The target is a rhodanese domain-containing protein.

Target sequence: MIENIPASLWIKQDLSAYQIFDVRTPLEWEEGILPDVQCVALYDNQGLLNAKFLDEFQSKRDESKKLAFICRSGHRSMVAAEMVAEKLGLESINLDGGMLALKGY

Starting minibinder: NEKTVEERIEDYERMLEMLQFDFRVLVRRFRRELRSGKDRERAERRFRRYSRAIRRNYRRTQRLLERELQ

A model of the two together, with the target as the first chain:
């Protein structure tokens, strides 16, 4: 199951209990990333899907932590969460509204 | 470390599958937005914008796959 949670709830989570995956493009990462996130692109800088996404995700996954996904607006991270849930059976939270929603905090 | 034709074909097939996930997420989001009763027009614009982007990426990926199969 995937919980799509608002920024107001996200900021109240004990985020140290989560492994957070930032699924934005590498160019977006260069603009700034949150502390302690794992960066795995869902789309490349040219707008094509990263065929290696699941392989890269699995190589970085720390199974001792809960799972969270973030992107710029919340859509790409929800796609990543859905793929991971279906292909790997993992539950997660998704930041609704993405990093844009965090700007108010 | 140059990919074989078969490896490139497998990559394109995986990309098409990932686009199907993207579309499923888009449809679920749109239905949720309609159920909320908020700003139907904005929800429709967002759906059309993302749907067009998914369709363009799908066609591009199909063409890449077709070139490998020539």
């Amino acid at each position: 199951m995937i919980e799509n949670i608002p920024a107001s709830l996200w900021i109240k989570q004990d985020l140290s209990a989560y492994q957070i995956f930032d699924v934005r493009t590498p160019l977006e990462w260069e603009e700034g990333i949150l502390p302690d996130v794992q960066c795995v692109a869902l789309y490349d800088n040219q707008g094509l899907l990263n065929a290696k996404f699941l392989d890269e995700f699995q190589s970085k996954r720390d199974e001792s932590k809960k799972l969270a996904f973030i992107c710029r607006s919340g859509h790409r991270s929800m796609v990543a969460a859905e793929m991971v849930a279906e292909k790997l059976g993992l539950e997660s939270i998704n930041l609704d509204g993405g990093m844009l929603a965090l700007k108010g905090y | 470390n140059e990919k074989t034709v078969e490896e490139r074909i497998e990559d394109y097939e995986r990309m098409l599958e990932m686009l199907q996930f993207d579309f499923r997420v888009l449809v679920r989001r749109f239905r949720r937005e309609l159920r909320s009763g908020k700003d139907r027009e904005r929800a429709e614009r967002r759906f059309r914008r993302y749907s067009r982007a998914i369709r363009r990426n799908y066609r591009r990926t199909q063409r890449l796959l077709e070139r490998e199969l020539q």

Every structure here, and every gain, loss or tie in binding, was computed rather than measured.

## Mutant 1

The first mutant combined p.Glu17Leu, p.Asp22Glu, p.Arg28Leu and p.Asn57Lys. Glu17 and Arg28 had formed salt bridges with target Lys87 and Glu82. Asp22 had hydrogen-bonded to target Tyr43 and His75, and Asn57 to the backbone of target Gly47.

The mutant was predicted to bind far less strongly than the starting design. Neither leucine found a steady partner, Glu22 lost the His75 bond, and Lys57 lay against Tyr43 instead. Losing so many polar links probably explained the drop.

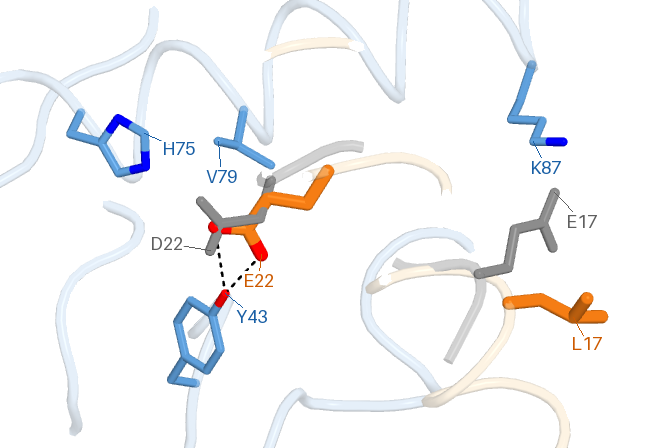
p.Asp22Glu and p.Glu17Leu with target Tyr43, His75, Val79 and Lys87; old side chains are gray, new ones orange and target residues blue. These views use one predicted model apiece and draw its polar contacts as dashes; the text goes by what most predictions agree on, which may be fewer bonds.

## Mutant 2

p.Arg31Glu reversed a charge that had no steady contact with the target. Introducing it left predicted affinity about the same, and it was not kept. Glu31 found no partner either, consistent with a position outside the interface.

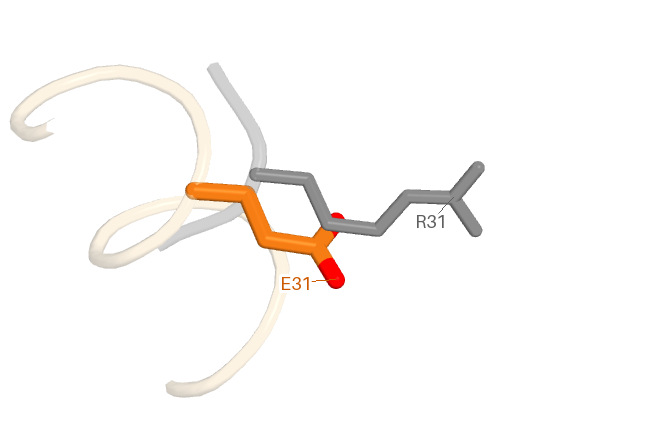
p.Arg31Glu, with no target residue near enough to draw.

## Mutant 3

p.Arg28Lys and p.Arg29Phe changed neighbours on the first helix. Arg28 had paired with target Glu82, while Arg29 had only grazed target His75.

The computed verdict was improved binding, and this became the running best. Lys28 preserved the salt bridge, Phe29 settled against target His75 and Met78, and binder Arg32 gained a bridge to target Asp96. An aromatic ring plausibly suited that histidine and methionine surface, though the two mutations were not separated.

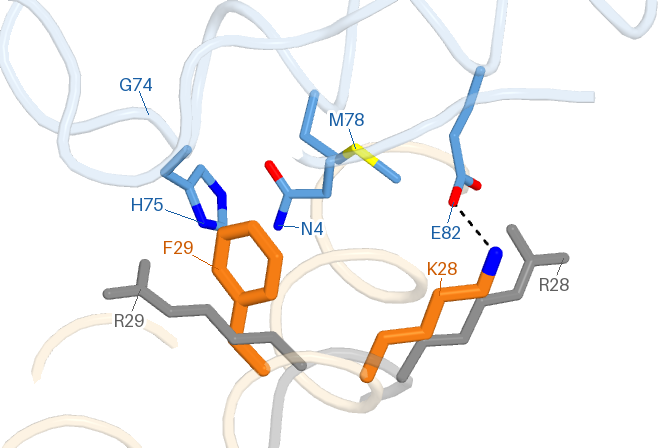
p.Arg29Phe and p.Arg28Lys with target His75, Met78 and Glu82.

## Mutant 4

p.Phe21Ala removed a ring that had lain across target Glu82, Met83, Glu86 and Lys87. The prediction was far worse binding. Ala21 reached only Met83, suggesting that the ring's broad cover of this target helix mattered.

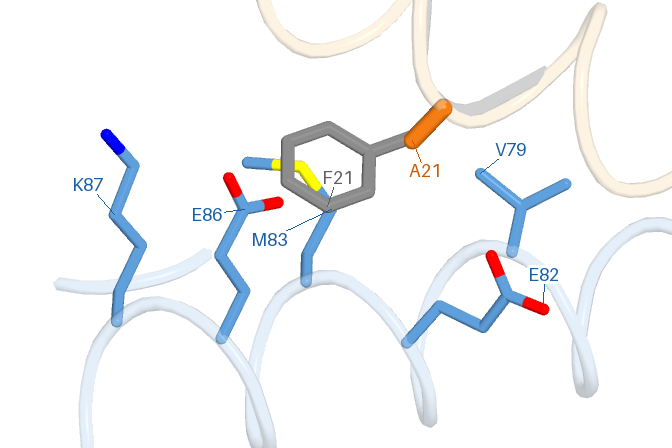
p.Phe21Ala with target Glu82, Met83, Glu86 and Lys87.

## Mutant 5

p.Tyr50Lys replaced a second-helix residue that by now only brushed target His75. It was expected to raise affinity and was carried forward. Lys50 made no steady contact, so the contacts did not explain the gain.

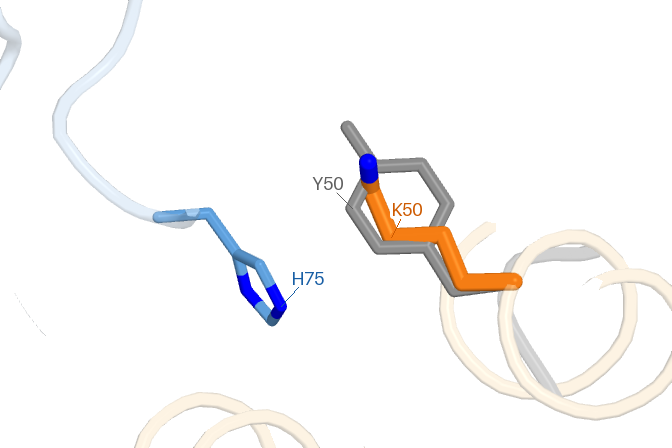
p.Tyr50Lys with target His75.

## Mutant 6

Next came p.Glu17Ile, p.Leu19Asn, p.Asp22Met and p.Phe29Val. On the target, Glu17 had paired with Lys87, Leu19 had touched Leu49, Asp22 had bonded to Tyr43 and His75, and Phe29 had covered Gly74, His75 and Met78.

Modelled binding was far weaker than for the running best. The binder shifted, Ile17 and Asn19 had no steady partners, and Met22 and Val29 made different packing contacts. Methionine could not replace the aspartate's hydrogen bonds, which may have helped fix the helix in place.

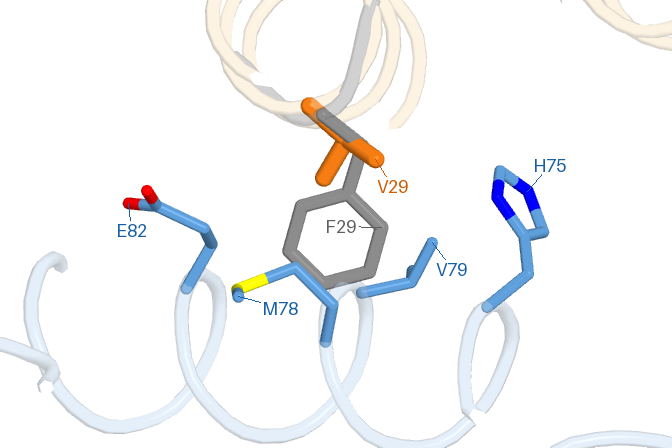
p.Phe29Val with target His75, Met78, Val79 and Glu82, the old binder laid onto the new pose.

## Mutant 7

This mutant carried p.Arg14Gln, p.Leu19Gln, p.Lys28Pro and p.Phe29Met. Arg14 had touched target Ala51 and paired with Asp55; the others had engaged target Leu49, Glu82 and the His75 patch, respectively.

Together they lowered predicted affinity. The salt bridges at 14 and 28 disappeared, Met29 touched only His75, and binder Asp22 lost its bond to that histidine. Proline may also have distorted the helix.

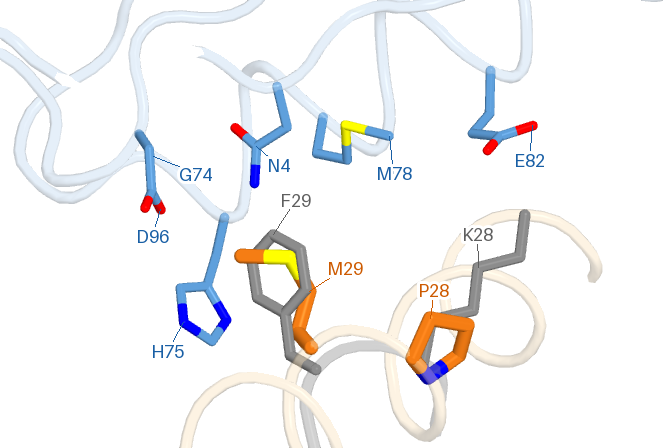
p.Phe29Met and p.Lys28Pro with target His75, Met78 and Glu82.

## Mutant 8

Here the mutations were p.Glu13Arg, p.Arg14Asn, p.Leu26Thr and p.Ser51Ala. Binder Glu13 and Ser51 had lacked steady contacts, and Leu26 had rested on target His75. Arg14 had paired with target Asp55 but sat near the like charge of target Lys52.

The computed verdict was stronger binding, and all four were kept. Asn14 hydrogen-bonded to the backbone of target Ala51, Thr26 scarcely reached His75, and binder Lys50 now met that histidine. Arg13 and binder Ala51 made no steady contacts. Relief of repulsion at 14 may have helped, although mutant 7 had also removed that charge, among other changes, without a net gain.

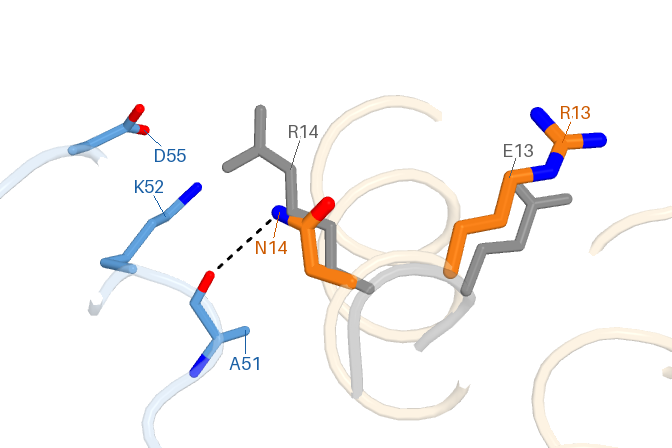
p.Arg14Asn and p.Glu13Arg with target Ala51, Lys52 and Asp55.

## Mutant 9

p.Asp11Tyr and p.Met18Tyr introduced two rings. Asp11 had touched target Ala51 and paired with Lys52, while Met18 had nestled among target Leu49, Asn50 and Met83.

The computed call was much worse. Tyr11 bonded to the Leu49 backbone but lost the salt bridge. Tyr18 reached toward target Leu42 and hydrogen-bonded to Tyr43, while binder Asp22 lost its own Tyr43 bond. The bulky rings seemed to gain contacts by displacing better ones.

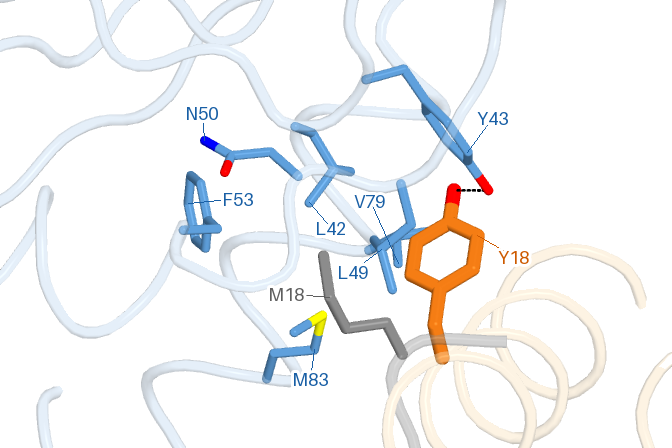
p.Met18Tyr with target Leu42, Tyr43, Leu49 and Met83.

## Mutant 10

This set was p.Val25Ile, p.Lys28Arg, p.Arg32Glu and p.Lys50Leu. Val25 had sat among target His75, Met78, Val79 and Glu82; the others had engaged target Glu82, Asp96 and His75, respectively.

Affinity was expected to fall sharply. Ile25 and Arg28 kept their partners, but Glu32 and Leu50 had none. Reversing the charge opposite Asp96 was a plausible cause, though not an isolated one.

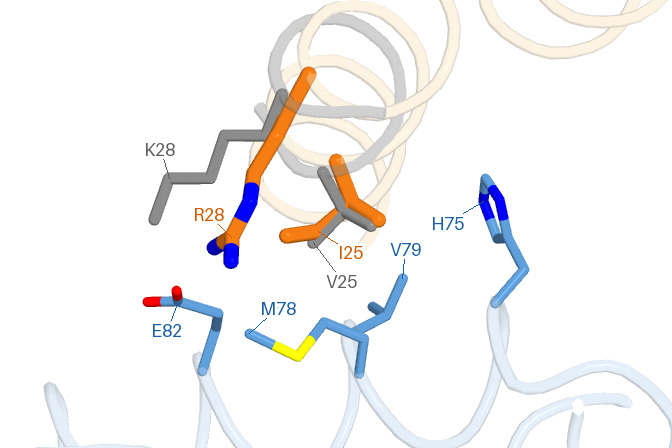
p.Val25Ile and p.Lys28Arg with target His75, Met78, Val79 and Glu82.

## Mutant 11

p.Arg24Glu, p.Thr26Leu, p.Lys28Arg and p.Phe29Arg came together. Arg24 had bridged target Glu82 and Glu86, Lys28 had shared Glu82, and Thr26 and Phe29 had bordered target His75.

The mutant was predicted to bind far less strongly, and no reliable docking arrangement emerged. Three mutations restored starting residues, which cast suspicion on Glu24, an acid placed where it would face two others.

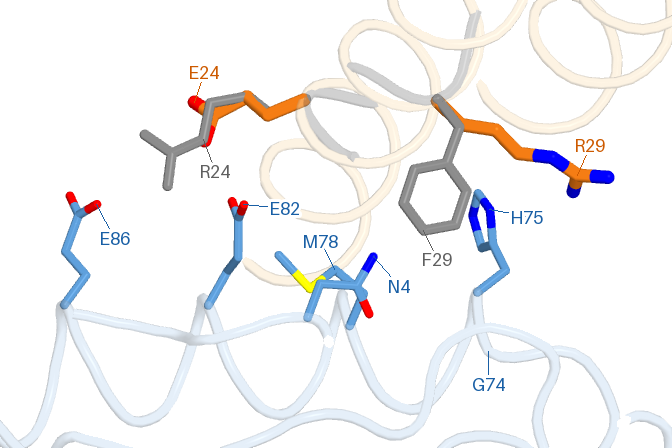
p.Phe29Arg and p.Arg24Glu with target His75, Met78, Glu82 and Glu86, the mutant laid onto the earlier pose.

## Mutant 12

p.Glu17Met and p.Leu19Phe altered the partners of target Lys87 and Leu49. Introducing them kept predicted affinity roughly level, and the running best stayed. Met17 lay against target Met83 and Lys87, and Phe19 retained Leu49. Added packing may have offset the lost salt bridge.

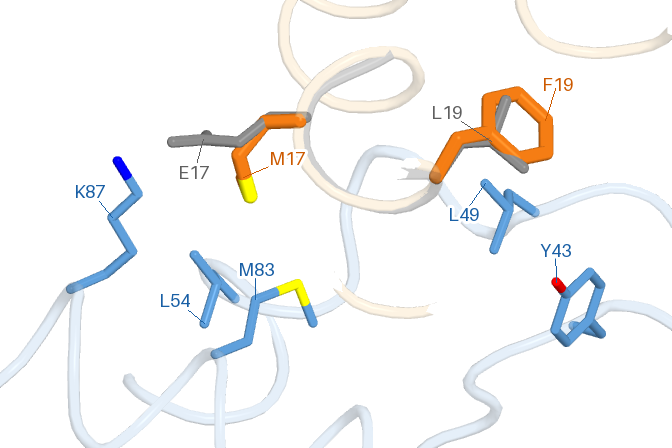
p.Glu17Met and p.Leu19Phe with target Leu49, Met83 and Lys87.

## Mutant 13

p.Phe29Trp and p.Lys50Glu changed two residues touching target His75, with Phe29 also covering Gly74 and Met78. The computed verdict was greatly reduced binding. Glu50 still met His75, but Trp29 left it for target Asn4 and a hydrogen bond to Glu82, and binder Glu17 lost its salt bridge. The larger ring may not have fitted the original site.

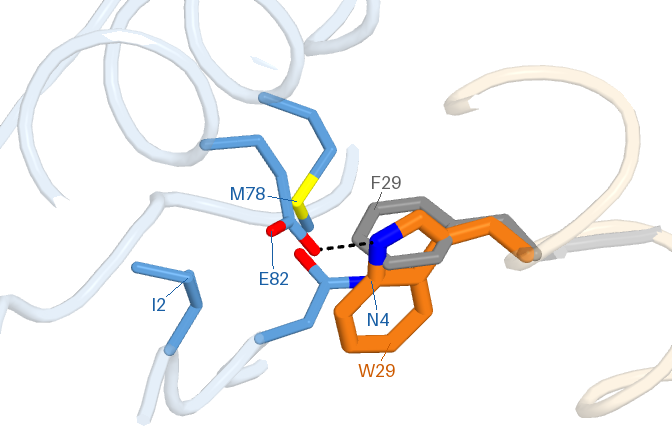
p.Phe29Trp with target Asn4, Met78 and Glu82, the old binder laid onto the new pose.

## Mutant 14

This mutant joined p.Asp11Gln, p.Asn14Phe, p.Arg24Asn and p.Val25Met. Asp11 and Asn14 had held the target's Ala51–Lys52 loop, Arg24 its Glu82 and Glu86, and Val25 the patch from His75 to Glu82.

The prediction was far worse binding. The salt bridges at 11 and 24 vanished, Phe14 exchanged its hydrogen bond for contact with target Leu54 and Lys87, and Met25 kept only Met78 and Val79. These losses probably added up.

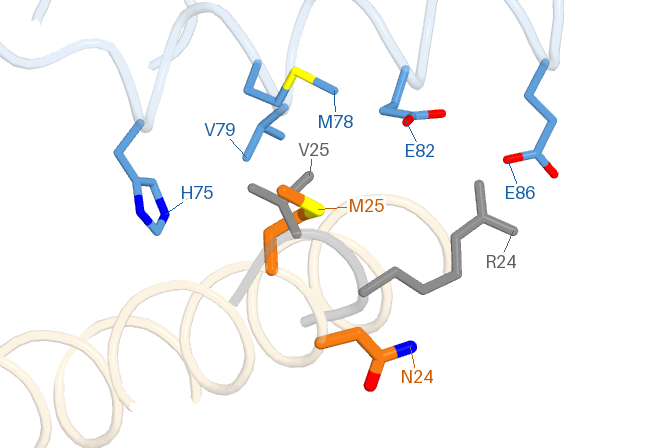
p.Val25Met and p.Arg24Asn with target His75, Met78, Val79, Glu82 and Glu86.

## Mutant 15

p.Phe21Ser replaced the ring covering target Glu82, Met83 and Glu86. It was expected to lower affinity. Like alanine, serine reached only Met83, again suggesting that a small residue left too much uncovered.

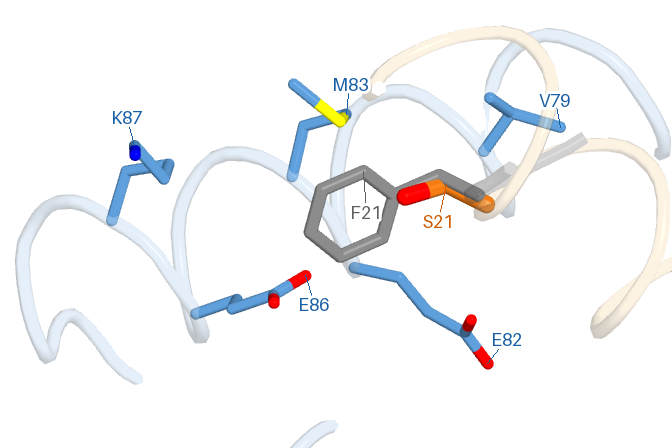
p.Phe21Ser with target Glu82, Met83 and Glu86.

## Mutant 16

p.Asp11Ser and p.Phe21Ile changed the partner of target Lys52 and that same ring. The mutant was predicted to bind less strongly than the running best. Ser11 lost the salt bridge and binder Asn14 its hydrogen bond. Ile21 kept the ring's partners and added target Val79, so the loss may have arisen at the loop or from isoleucine's different shape.

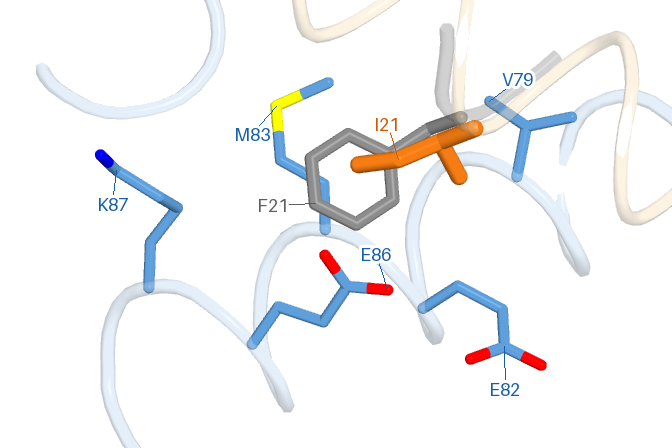
p.Phe21Ile with target Val79, Glu82, Met83 and Glu86.

## Mutant 17

p.Leu19Val and p.Phe21Leu shrank the residues against target Leu49 and the Glu82–Glu86 stretch. Introducing them cut predicted affinity sharply. Val19 still touched Leu49, but Leu21 traded Glu86 for target Val79, and binder Asn14 lost its hydrogen bond. An aliphatic chain appeared to be a poor substitute for the flat ring, though Val19 may have contributed.

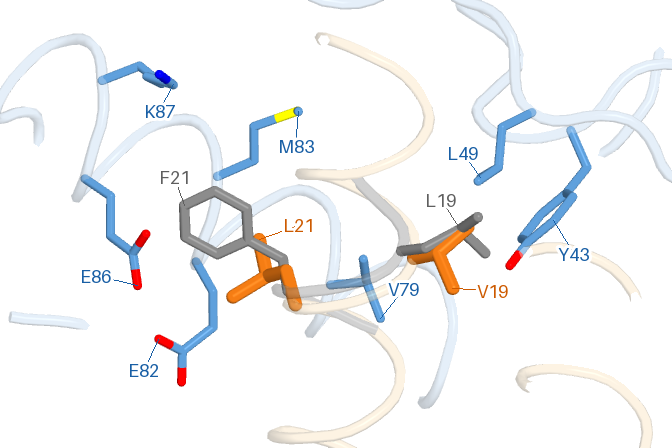
p.Phe21Leu and p.Leu19Val with target Leu49, Val79, Met83 and Glu86.

## Mutant 18

p.Asp11Glu lengthened the acid that touched target Ala51 and paired with Lys52. The computed verdict was essentially unchanged binding, and it was not kept. Glu11 retained both contacts, suggesting that either acid could serve.

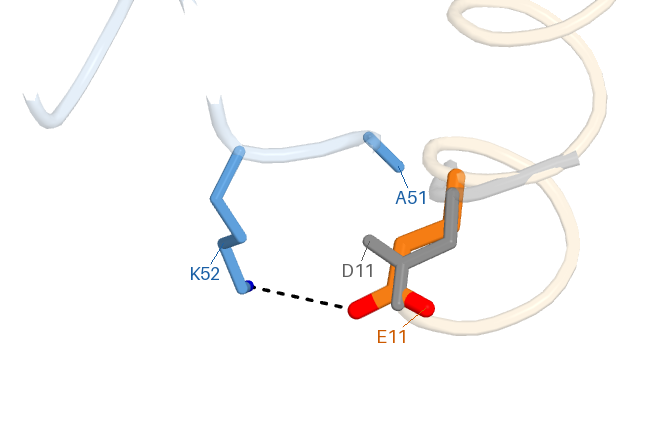
p.Asp11Glu with target Ala51 and Lys52.

## What the target wants

The best design was mutant 8, predicted to bind far better than the start. It carried p.Glu13Arg, p.Arg14Asn, p.Leu26Thr, p.Arg28Lys, p.Arg29Phe, p.Tyr50Lys and p.Ser51Ala, and its interface was modelled with confidence.

Final sequence: NEKTVEERIEDYRNMLEMLQFDFRVTVKFFRRELRSGKDRERAERRFRRKARAIRRNYRRTQRLLERELQ

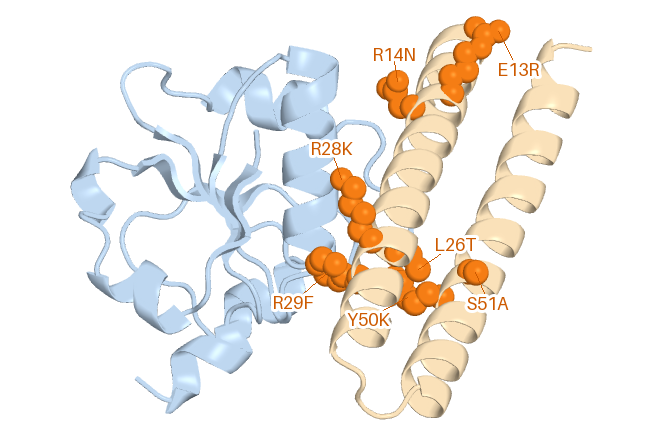
The final complex, with the target pale blue, the binder pale orange and side chains that differ from the start as orange spheres.

The predictions favored a nonpolar face on the binder's first helix: Met15, Met18 and Leu19 against target Leu49, Phe21 over target Met83, compact Val25 by target Met78 and Val79, and Phe29 on target His75 and Met78. The evidence was firmest for Phe21, since most other positions changed only in combination.

Around that face they favored matched polar groups: an acid at 11 for target Lys52, Asn14 for the target's Ala51 backbone, Asp22 for target Tyr43 and His75, and positive residues at 24, 28 and 32 for target Glu82, Glu86 and Asp96. On the second helix, lysine was preferred to tyrosine at 50, for unclear reasons. Position 31 tolerated charge reversal, and Met17 with Phe19 was accepted.

The changes to avoid, by these predictions, were smaller residues at 21, bulkier ones at 18, 25 or 29, replacement of Asp22, proline within the helix, and acids facing the target's acidic patch.